Shaping a nanobody against a bacterial monooxygenase

The target is a bacterial protein annotated as an antibiotic biosynthesis monooxygenase, and the binder is a nanobody of 119 residues. Both are numbered sequentially along the chains shown, with no antibody numbering scheme.

Target sequence: MAIVMVSDAGTDTVEQYDQIINQLDEAGYGNPQGRLSHTAALKDNGSYFVVDVWESAEDLERFAQVLVPLIEAVGGVAPDLKISPLHSMINGR

Starting nanobody: QVQLVESGGGLVQPGGSLRLSCAASGFYLFIYENYWVRQAPGKGPEWLSHMSLSGSTKKYTDSVKGRFTISRDNAKNTLYLQMNSLKPDDTAVYYCVAEFPGTEGTQYWGQGTQVTVSS

Structure prediction before any mutation:
Amino acid sequence: MAIVMVSDAGTDTVEQYDQIINQLDEAGYGNPQGRLSHTAALKDNGSYFVVDVWESAEDLERFAQVLVPLIEAVGGVAPDLKISPLHSMINGR
Amino acid sequence: QVQLVESGGGLVQPGGSLRLSCAASGFYLFIYENYWVRQAPGKGPEWLSHMSLSGSTKKYTDSVKGRFTISRDNAKNTLYLQMNSLKPDDTAVYYCVAEFPGTEGTQYWGQGTQVTVSS
Repeated sequence: MAIVMVSDAGTDTVEQYDQIINQLDEAGYGNPQGRLSHTAALKDNGSYFVVDVWESAEDLERFAQVLVPLIEAVGGVAPDLKISPLHSMINGR
Repeated sequence: QVQLVESGGGLVQPGGSLRLSCAASGFYLFIYENYWVRQAPGKGPEWLSHMSLSGSTKKYTDSVKGRFTISRDNAKNTLYLQMNSLKPDDTAVYYCVAEFPGTEGTQYWGQGTQVTVSS
């Protein structure tokens, strides 16, 4: 079952986000299996939040095992995840 | 090689304290919902306490609220349960549980550690 995942990075910085993205790309996880979309948004405090859509919670869980060490390596803290079933997804042009 | 291992159980007198540890290997506790569950002989499991991924939310069942404290050390990948003012009714096998958010995910259980409260 497809899911929507929302994750608020708290006070982790956009620079840490960029480092994580680069490290994911270097490790071959730039396009992880089952991630349908990834959106990161800037917060007023210099941090970010993420909204993803995944084909399944299992795909997300598998990816998280790769992601968490990278978050810690840049000094970040793994955030709470808010996960709900996908009800509707409308893509732009 | 995914594993949860509880330790710190033992025999203690009423009114005493114990600190349980749950060390995880093969996965990171803080991407999961963390729980402490106990099972006394002849009873069903009792879900005592819950900690969210970030640790910002901690919940307790009424029977242990004010006496037990859940905590986690992310650097050591270890969950703790501080148990104070122990009673004979707290005698049980204690398990740590890690459950991925969204309820369709993976749930891992340790083997359990025995706590016995007896004079």

The site takes in a helical stretch of the target from Ala57 to Pro69, a loop carrying Ala78 and Pro79, a strand from Leu81 to Pro85, and the N-terminal Met1. It mixes greasy side chains with acidic ones such as Glu58 and Glu61.

At the start, the nanobody's first binding loop, CDR1, lays Tyr28, Phe30 and Ile31 around target Val68, while its Tyr32 hydrogen bonds to target Glu61 and Gln65. CDR2 hydrogen bonds to target Asp80, and in CDR3, Phe100 and Pro101 meet target Ile83.

Every structure here, and every gain, loss or tie, is a computational estimate rather than a measurement. Each trial makes one or more replacements in the best nanobody so far, the incumbent, and they carry forward only if the variant beats it.

Q: How does predicted binding respond to p.Gly26Asp + p.Ser52Ala + p.Ser54Phe?

A: It is impaired, and the starting design stays. Binder Gly26 and Ser52 only graze the target, but Ser54 hydrogen bonds to target Asp80. Phenylalanine removes that hydroxyl and adds bulk, a plausible cost. The variant has no reliable pose, however, and the blame cannot be divided among its replacements.

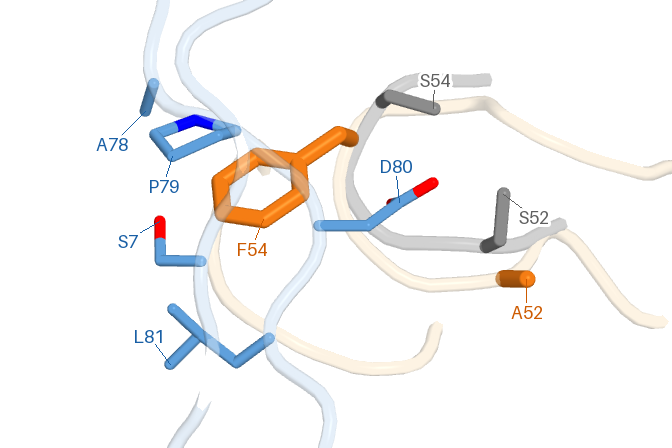
Binder p.Ser54Phe and p.Ser52Ala, overlaid near target Pro79, Asp80 and Leu81, with old side chains in gray, new ones in orange and target residues in blue. In every panel, a dashed line is a polar contact in that particular model; the text follows the consensus of the predictions, so the two can differ.

Q: Is p.Gly26Ile + p.Tyr28Arg + p.Ser54Asp a predicted upgrade over the incumbent?

A: No, it's a sideways move. Binder Arg28 keeps the tyrosine's contact with target Val68, gives up Pro69 and forms a salt bridge with Glu72. Binder Asp54 loses the serine's bonds to target Asp80, as might be expected of neighbouring acids. Binder Ile26 still only brushes target Gln65, and Tyr108 gains a hydrogen bond to target Glu61. The gains and losses may cancel.

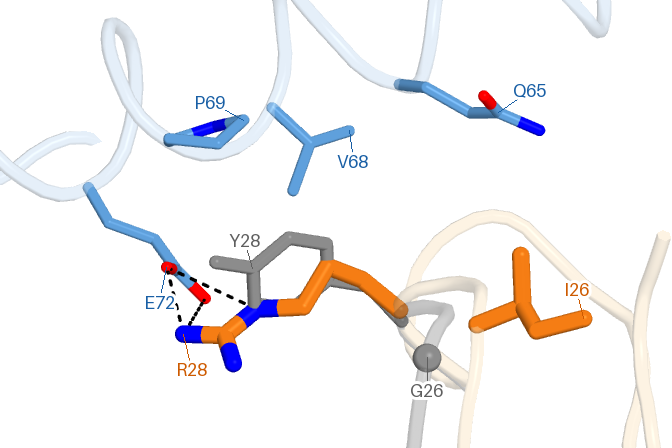
Binder p.Tyr28Arg and p.Gly26Ile beside target Gln65, Val68, Pro69 and Glu72.

Q: Is predicted binding preserved, improved or reduced after p.Gly102Tyr?

A: Improved, and this variant becomes the incumbent. Binder Gly102 hardly reaches target Ile83, whereas the tyrosine spreads across Met1, Ile3, Ile83, Ser84 and Pro85. The likely benefit is a broad ring covering a mostly nonpolar patch that glycine leaves bare.

Other contacts shift too. Binder Phe30 reaches target Pro79, and binder Leu53 reaches target Ile83. Binder Ser54 trades its backbone hydrogen bond with target Asp80 for a bond to the backbone of Leu81, and binder Thr106 lets go of target Glu61.

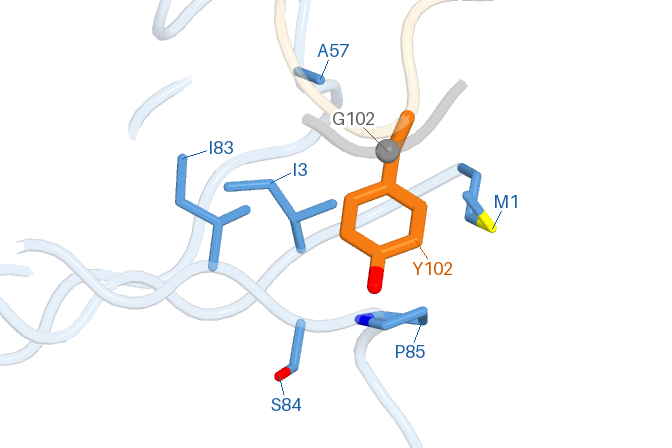
Binder p.Gly102Tyr, overlaid among target Met1, Ile3, Ile83, Ser84 and Pro85.

Q: What is the modelled binding outcome of p.Tyr32Asp + p.Phe100Leu + p.Pro101Gly?

A: Severely impaired, with no trustworthy pose. In the incumbent, binder Tyr32 hydrogen bonds to target Glu61 and Gln65, Phe100 lies against target Ala57, Leu60, Glu61 and Ile83, and Pro101 also rests on Ile83. Aspartate could repel Glu61, and glycine could slacken CDR3, but this trial isolates neither effect and says little about Leu100.

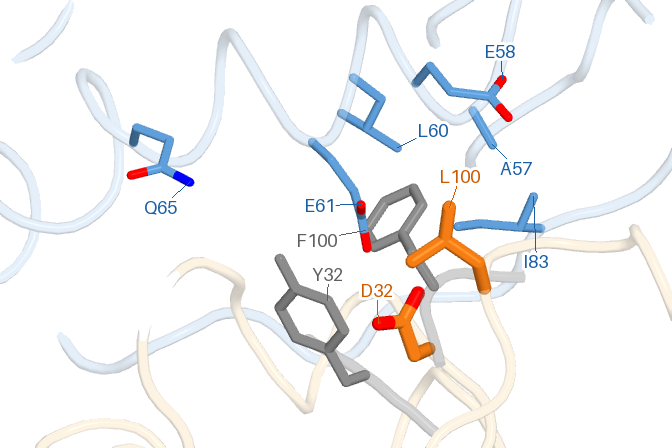
Binder p.Phe100Leu and p.Tyr32Asp near target Leu60, Glu61, Gln65 and Ile83.

Q: Does the model rate p.Pro101Leu an upgrade for binding?

A: No, it's a downgrade. Binder Pro101 sits against target Ile83, but leucine finds no stable partner. CDR1 also shifts: Tyr28 moves from target Pro69 toward Ala64 and Gln65, Phe30 gains target Leu81, and Tyr32 loses its bond to target Gln65. The bond from binder Ser54 to target Leu81 goes too. Since leucine is also nonpolar, proline probably contributes through its compact ring and the way it constrains the backbone.

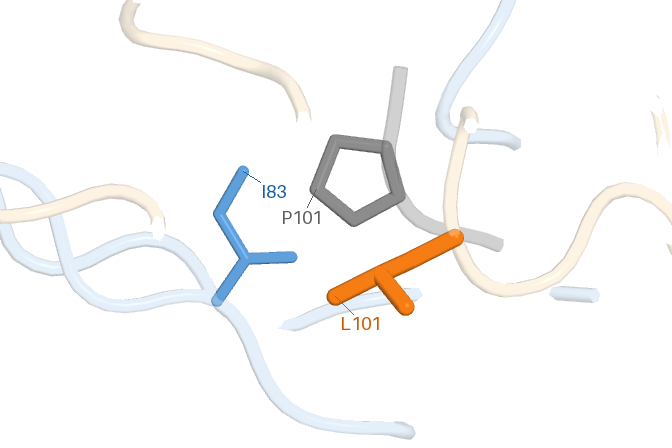
Binder p.Pro101Leu beside target Ile83.

Q: Is binding expected to hold, rise or fall with p.Ile31Thr + p.Pro101Asn + p.Tyr108His?

A: It falls sharply, and no dependable pose emerges. In the incumbent, binder Ile31 touches target Leu81 and Pro101 touches target Ile83, while Tyr108 only skims target Glu61. Putting polar side chains against those greasy strand residues is a reasonable suspect, though the individual costs are unknown.

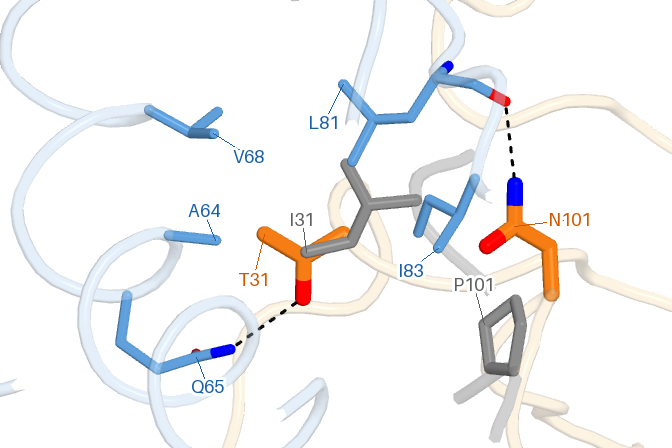
Binder p.Ile31Thr and p.Pro101Asn near target Val68, Leu81 and Ile83.

Q: How does p.Thr106Ser affect predicted binding?

A: It is essentially unchanged, so the incumbent stands. Binder Thr106 has no lasting contact, and serine makes a hydrogen bond to target Glu61. Meanwhile, binder Ser54 loses its bond to the backbone of target Leu81. An exposed hydrogen bond competes with water, which may be why adding one need not help.

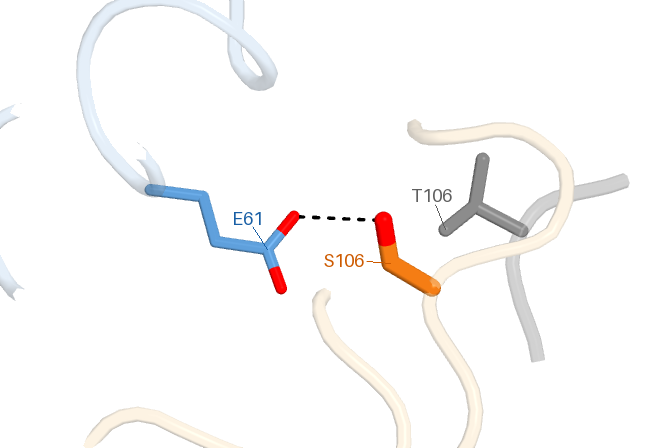
Binder p.Thr106Ser beside target Glu61.

Q: Is p.Thr103Asn a step up in computed binding?

A: No, it's another tie, and threonine stays. Binder Asn103 keeps the threonine's contacts with target Ala57 and Glu58 and adds a hydrogen bond to Glu61. The link from binder Ser54 to target Leu81 again disappears, so an extra neutral donor at Glu61 brings no net gain.

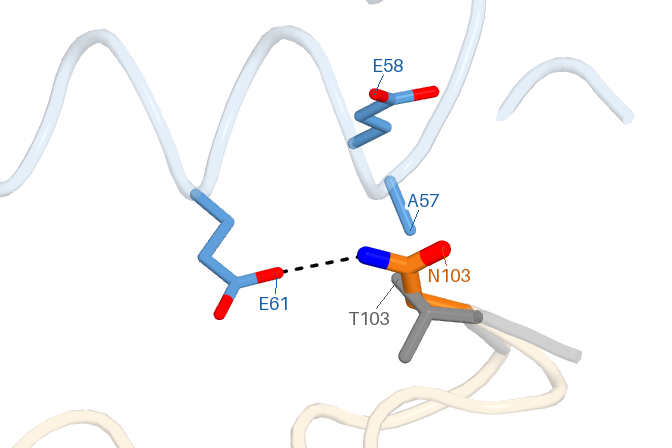
Binder p.Thr103Asn with target Ala57, Glu58 and Glu61.

Q: Does p.Gly26His + p.Ile31Leu + p.Phe100Leu preserve, improve or reduce predicted binding?

A: It improves it, and all three replacements carry forward. Binder Leu31 keeps the isoleucine's contact with target Leu81 and extends to Leu60 and Glu61. Binder Leu100 gives up the phenylalanine's contacts with target Leu60 and Ile83, lying instead along Ala57, Glu58 and Glu61. His26 stays at the fringe. The leucines may fit well as a pair, with one taking over Leu60 from the other position, but no replacement can claim the credit alone.

Nearby, binder Tyr28 swaps target Pro69 for Gln65, and Phe30 gains target Leu81. Binder Tyr32 loses its bond to target Gln65, and Ser54 no longer leans on target Asp80.

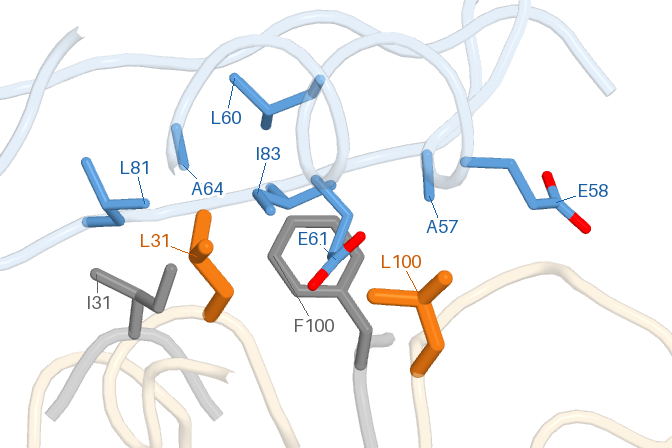
Binder p.Phe100Leu and p.Ile31Leu among target Ala57, Glu58, Leu60, Glu61, Leu81 and Ile83.

Q: How would you characterise modelled binding after p.Tyr102Phe + p.Thr103Ser + p.Thr106Leu?

A: About the same, so none is kept. Binder Phe102 covers the same target residues as tyrosine, suggesting that the ring matters more than the hydroxyl. Binder Ser103 has a weaker touch on target Glu58 than threonine does, and Leu106 loses an already faint contact there. Both positions seem fairly tolerant.

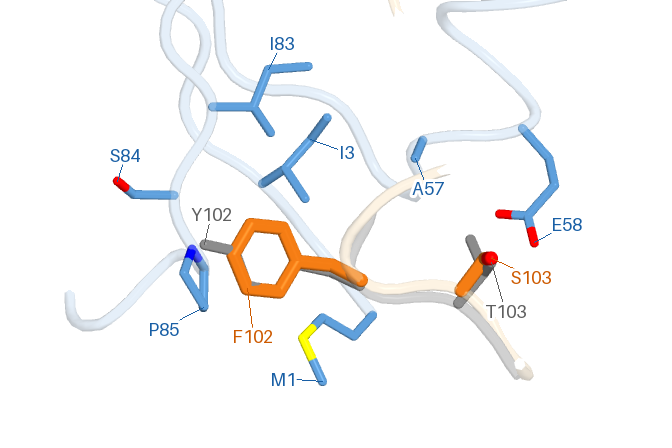
Binder p.Tyr102Phe and p.Thr103Ser near target Met1, Glu58, Ile83 and Pro85.

Q: Is p.Leu31Asn + p.Ser54Gly + p.Tyr102Gly predicted to outdo the incumbent?

A: No, it's a steep downgrade, without a credible pose. Glycine at binder position 102 removes the ring that helped earlier, and Asn31 puts an amide where leucine meets target Leu60 and Leu81. Binder Ser54 bonds to Leu81 backbone to backbone, which glycine could in principle also do. Lost nonpolar contact is the likelier explanation, though the effects are entangled.

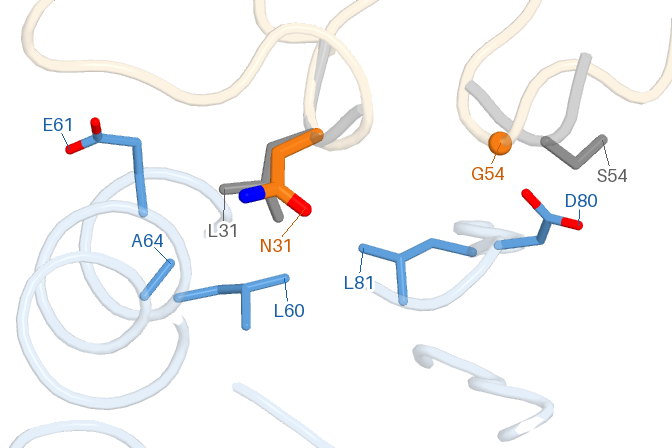
Binder p.Leu31Asn and p.Ser54Gly, overlaid near target Leu60, Glu61, Asp80 and Leu81.

Q: Is computed binding maintained, strengthened or weakened by p.Phe27Tyr + p.Phe30Leu + p.Tyr102Val?

A: Greatly weakened, and the model settles on no convincing pose. Binder Phe27 is marginal to the interface, but Phe30 spans target Val68, Ala78, Pro79 and Leu81, and Tyr102 covers the patch around target Met1 and Ile83. Leucine and valine remain greasy, yet may be too small to stand in for those rings. Their separate shares are unresolved.

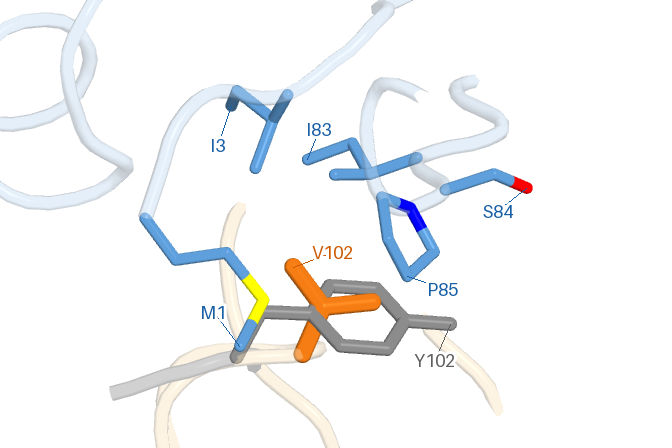
Binder p.Tyr102Val near target Met1, Ile3, Ile83, Ser84 and Pro85.

Q: What does p.Tyr32Arg do to predicted binding?

A: It improves it greatly, giving a new incumbent. By now binder Tyr32 merely rests against target Glu61, whereas arginine forms a salt bridge with it. The gain comes even though binder Leu31 loses contact with Glu61 and Tyr102 with target Ile3. Complementary charge is the natural inference, and it fits the poor showing of the earlier variant containing Asp32.

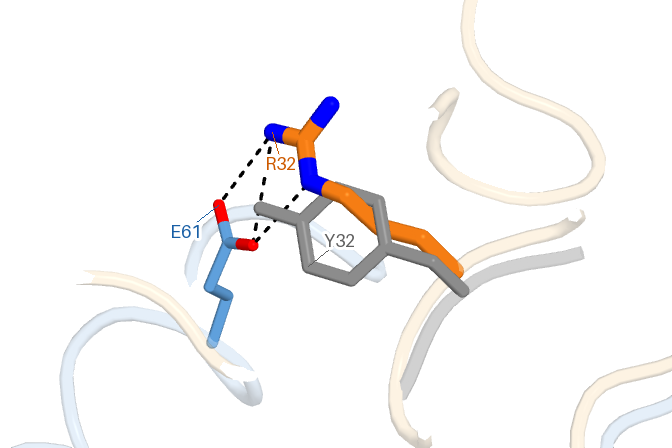
Binder p.Tyr32Arg beside target Glu61.

Q: Is p.Pro101Asp an upgrade in modelled binding?

A: No, it's a major downgrade, and no pose can be trusted. The replacement removes the binder proline that lies on target Ile83 and introduces a negative charge beside that nonpolar residue, in a site that is already acidic. Both that mismatch and a looser loop could contribute.

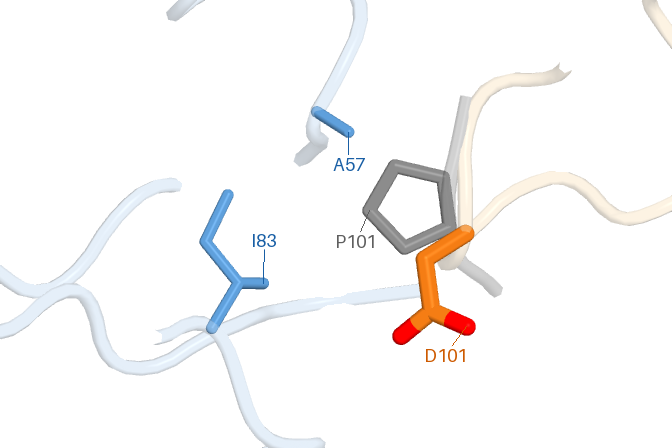
Binder p.Pro101Asp, overlaid near target Ala57 and Ile83.

Q: Is predicted binding preserved, improved or reduced by p.Phe30Met?

A: Strongly reduced. Binder Phe30 bridges target Val68, Ala78 and Leu81, while methionine holds only Ala78. Binder Tyr102 regains target Ile3, which does not make up for it. A flat, rigid ring apparently spans the gap between helix and strand better than a flexible chain, in keeping with the earlier loss by the variant containing Leu30.

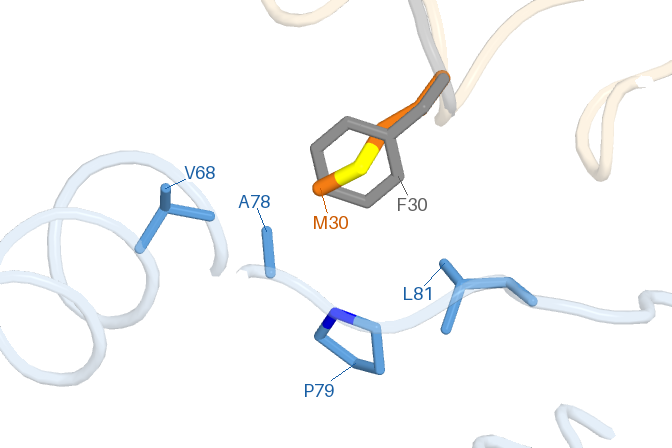
Binder p.Phe30Met among target Val68, Ala78, Pro79 and Leu81.

Q: What is the expected binding outcome of p.Phe27Val + p.Arg32Leu + p.Pro101Val?

A: Heavily impaired, so the incumbent stays. Binder Leu32 cannot form the salt bridge and scarcely meets target Glu61, and Val101 only grazes target Ile83. Binder Leu100 also loses Glu61. New contacts appear, from binder Val27 and Tyr108 to Glu61, Leu53 to target Leu81 and Tyr102 to target Ile3, but they do not compensate. The earlier single replacements point to positions 32 and 101 as the probable causes.

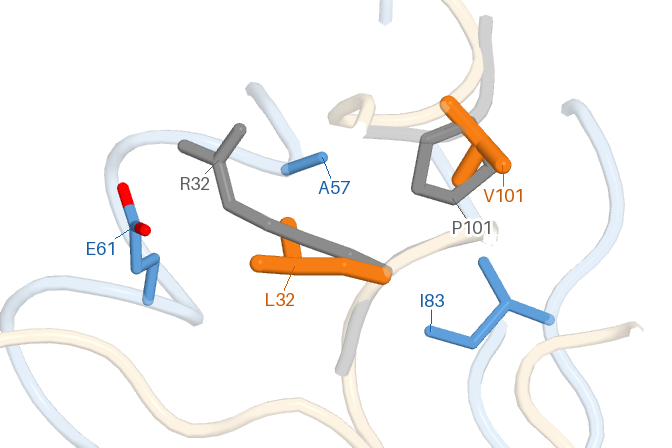
Binder p.Pro101Val and p.Arg32Leu near target Ala57, Glu61 and Ile83.

The best design overall carries p.Gly26His + p.Ile31Leu + p.Tyr32Arg + p.Phe100Leu + p.Gly102Tyr. It is predicted to bind far better than the start, with a confidently modelled interface.

Final nanobody: QVQLVESGGGLVQPGGSLRLSCAASHFYLFLRENYWVRQAPGKGPEWLSHMSLSGSTKKYTDSVKGRFTISRDNAKNTLYLQMNSLKPDDTAVYYCVAELPYTEGTQYWGQGTQVTVSS

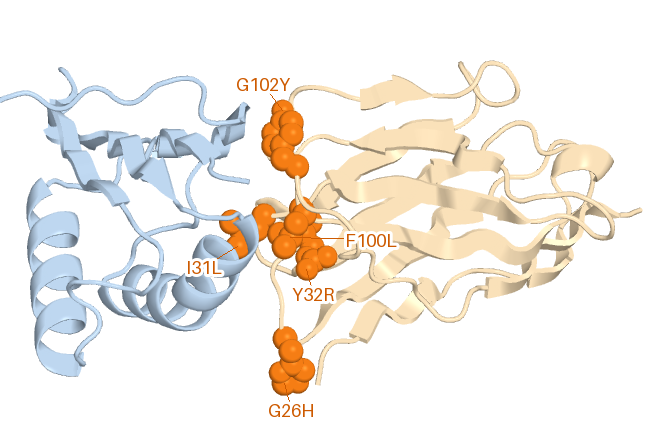
The whole final complex, with the target in pale blue, the binder in pale orange and the side chains that differ from the start as orange spheres.

So what does this target want? The predictions favor a positive charge at binder position 32, where arginine pairs with target Glu61, together with well-fitted nonpolar contacts. That means phenylalanine at binder position 30 across target Val68, Ala78 and Leu81, an aromatic ring at 102 over target Met1 and Ile83 to Pro85, and proline at 101 against Ile83. Leucines at binder positions 31 and 100, favored as a set with His26, cover target Leu60 and Leu81 and the helix from Ala57 to Glu61. Binder Tyr28 on the helix and Leu53 on the strand complete the nonpolar surface.

The predictions give little reward for extra hydrogen bonds from binder positions 103 and 106. They argue against replacing Pro101 or giving up the rings at 30 and 102, even for other greasy residues. Less directly, since those replacements came in groups, they also disfavor polar side chains at 31 and acidic or nonpolar ones in place of Arg32.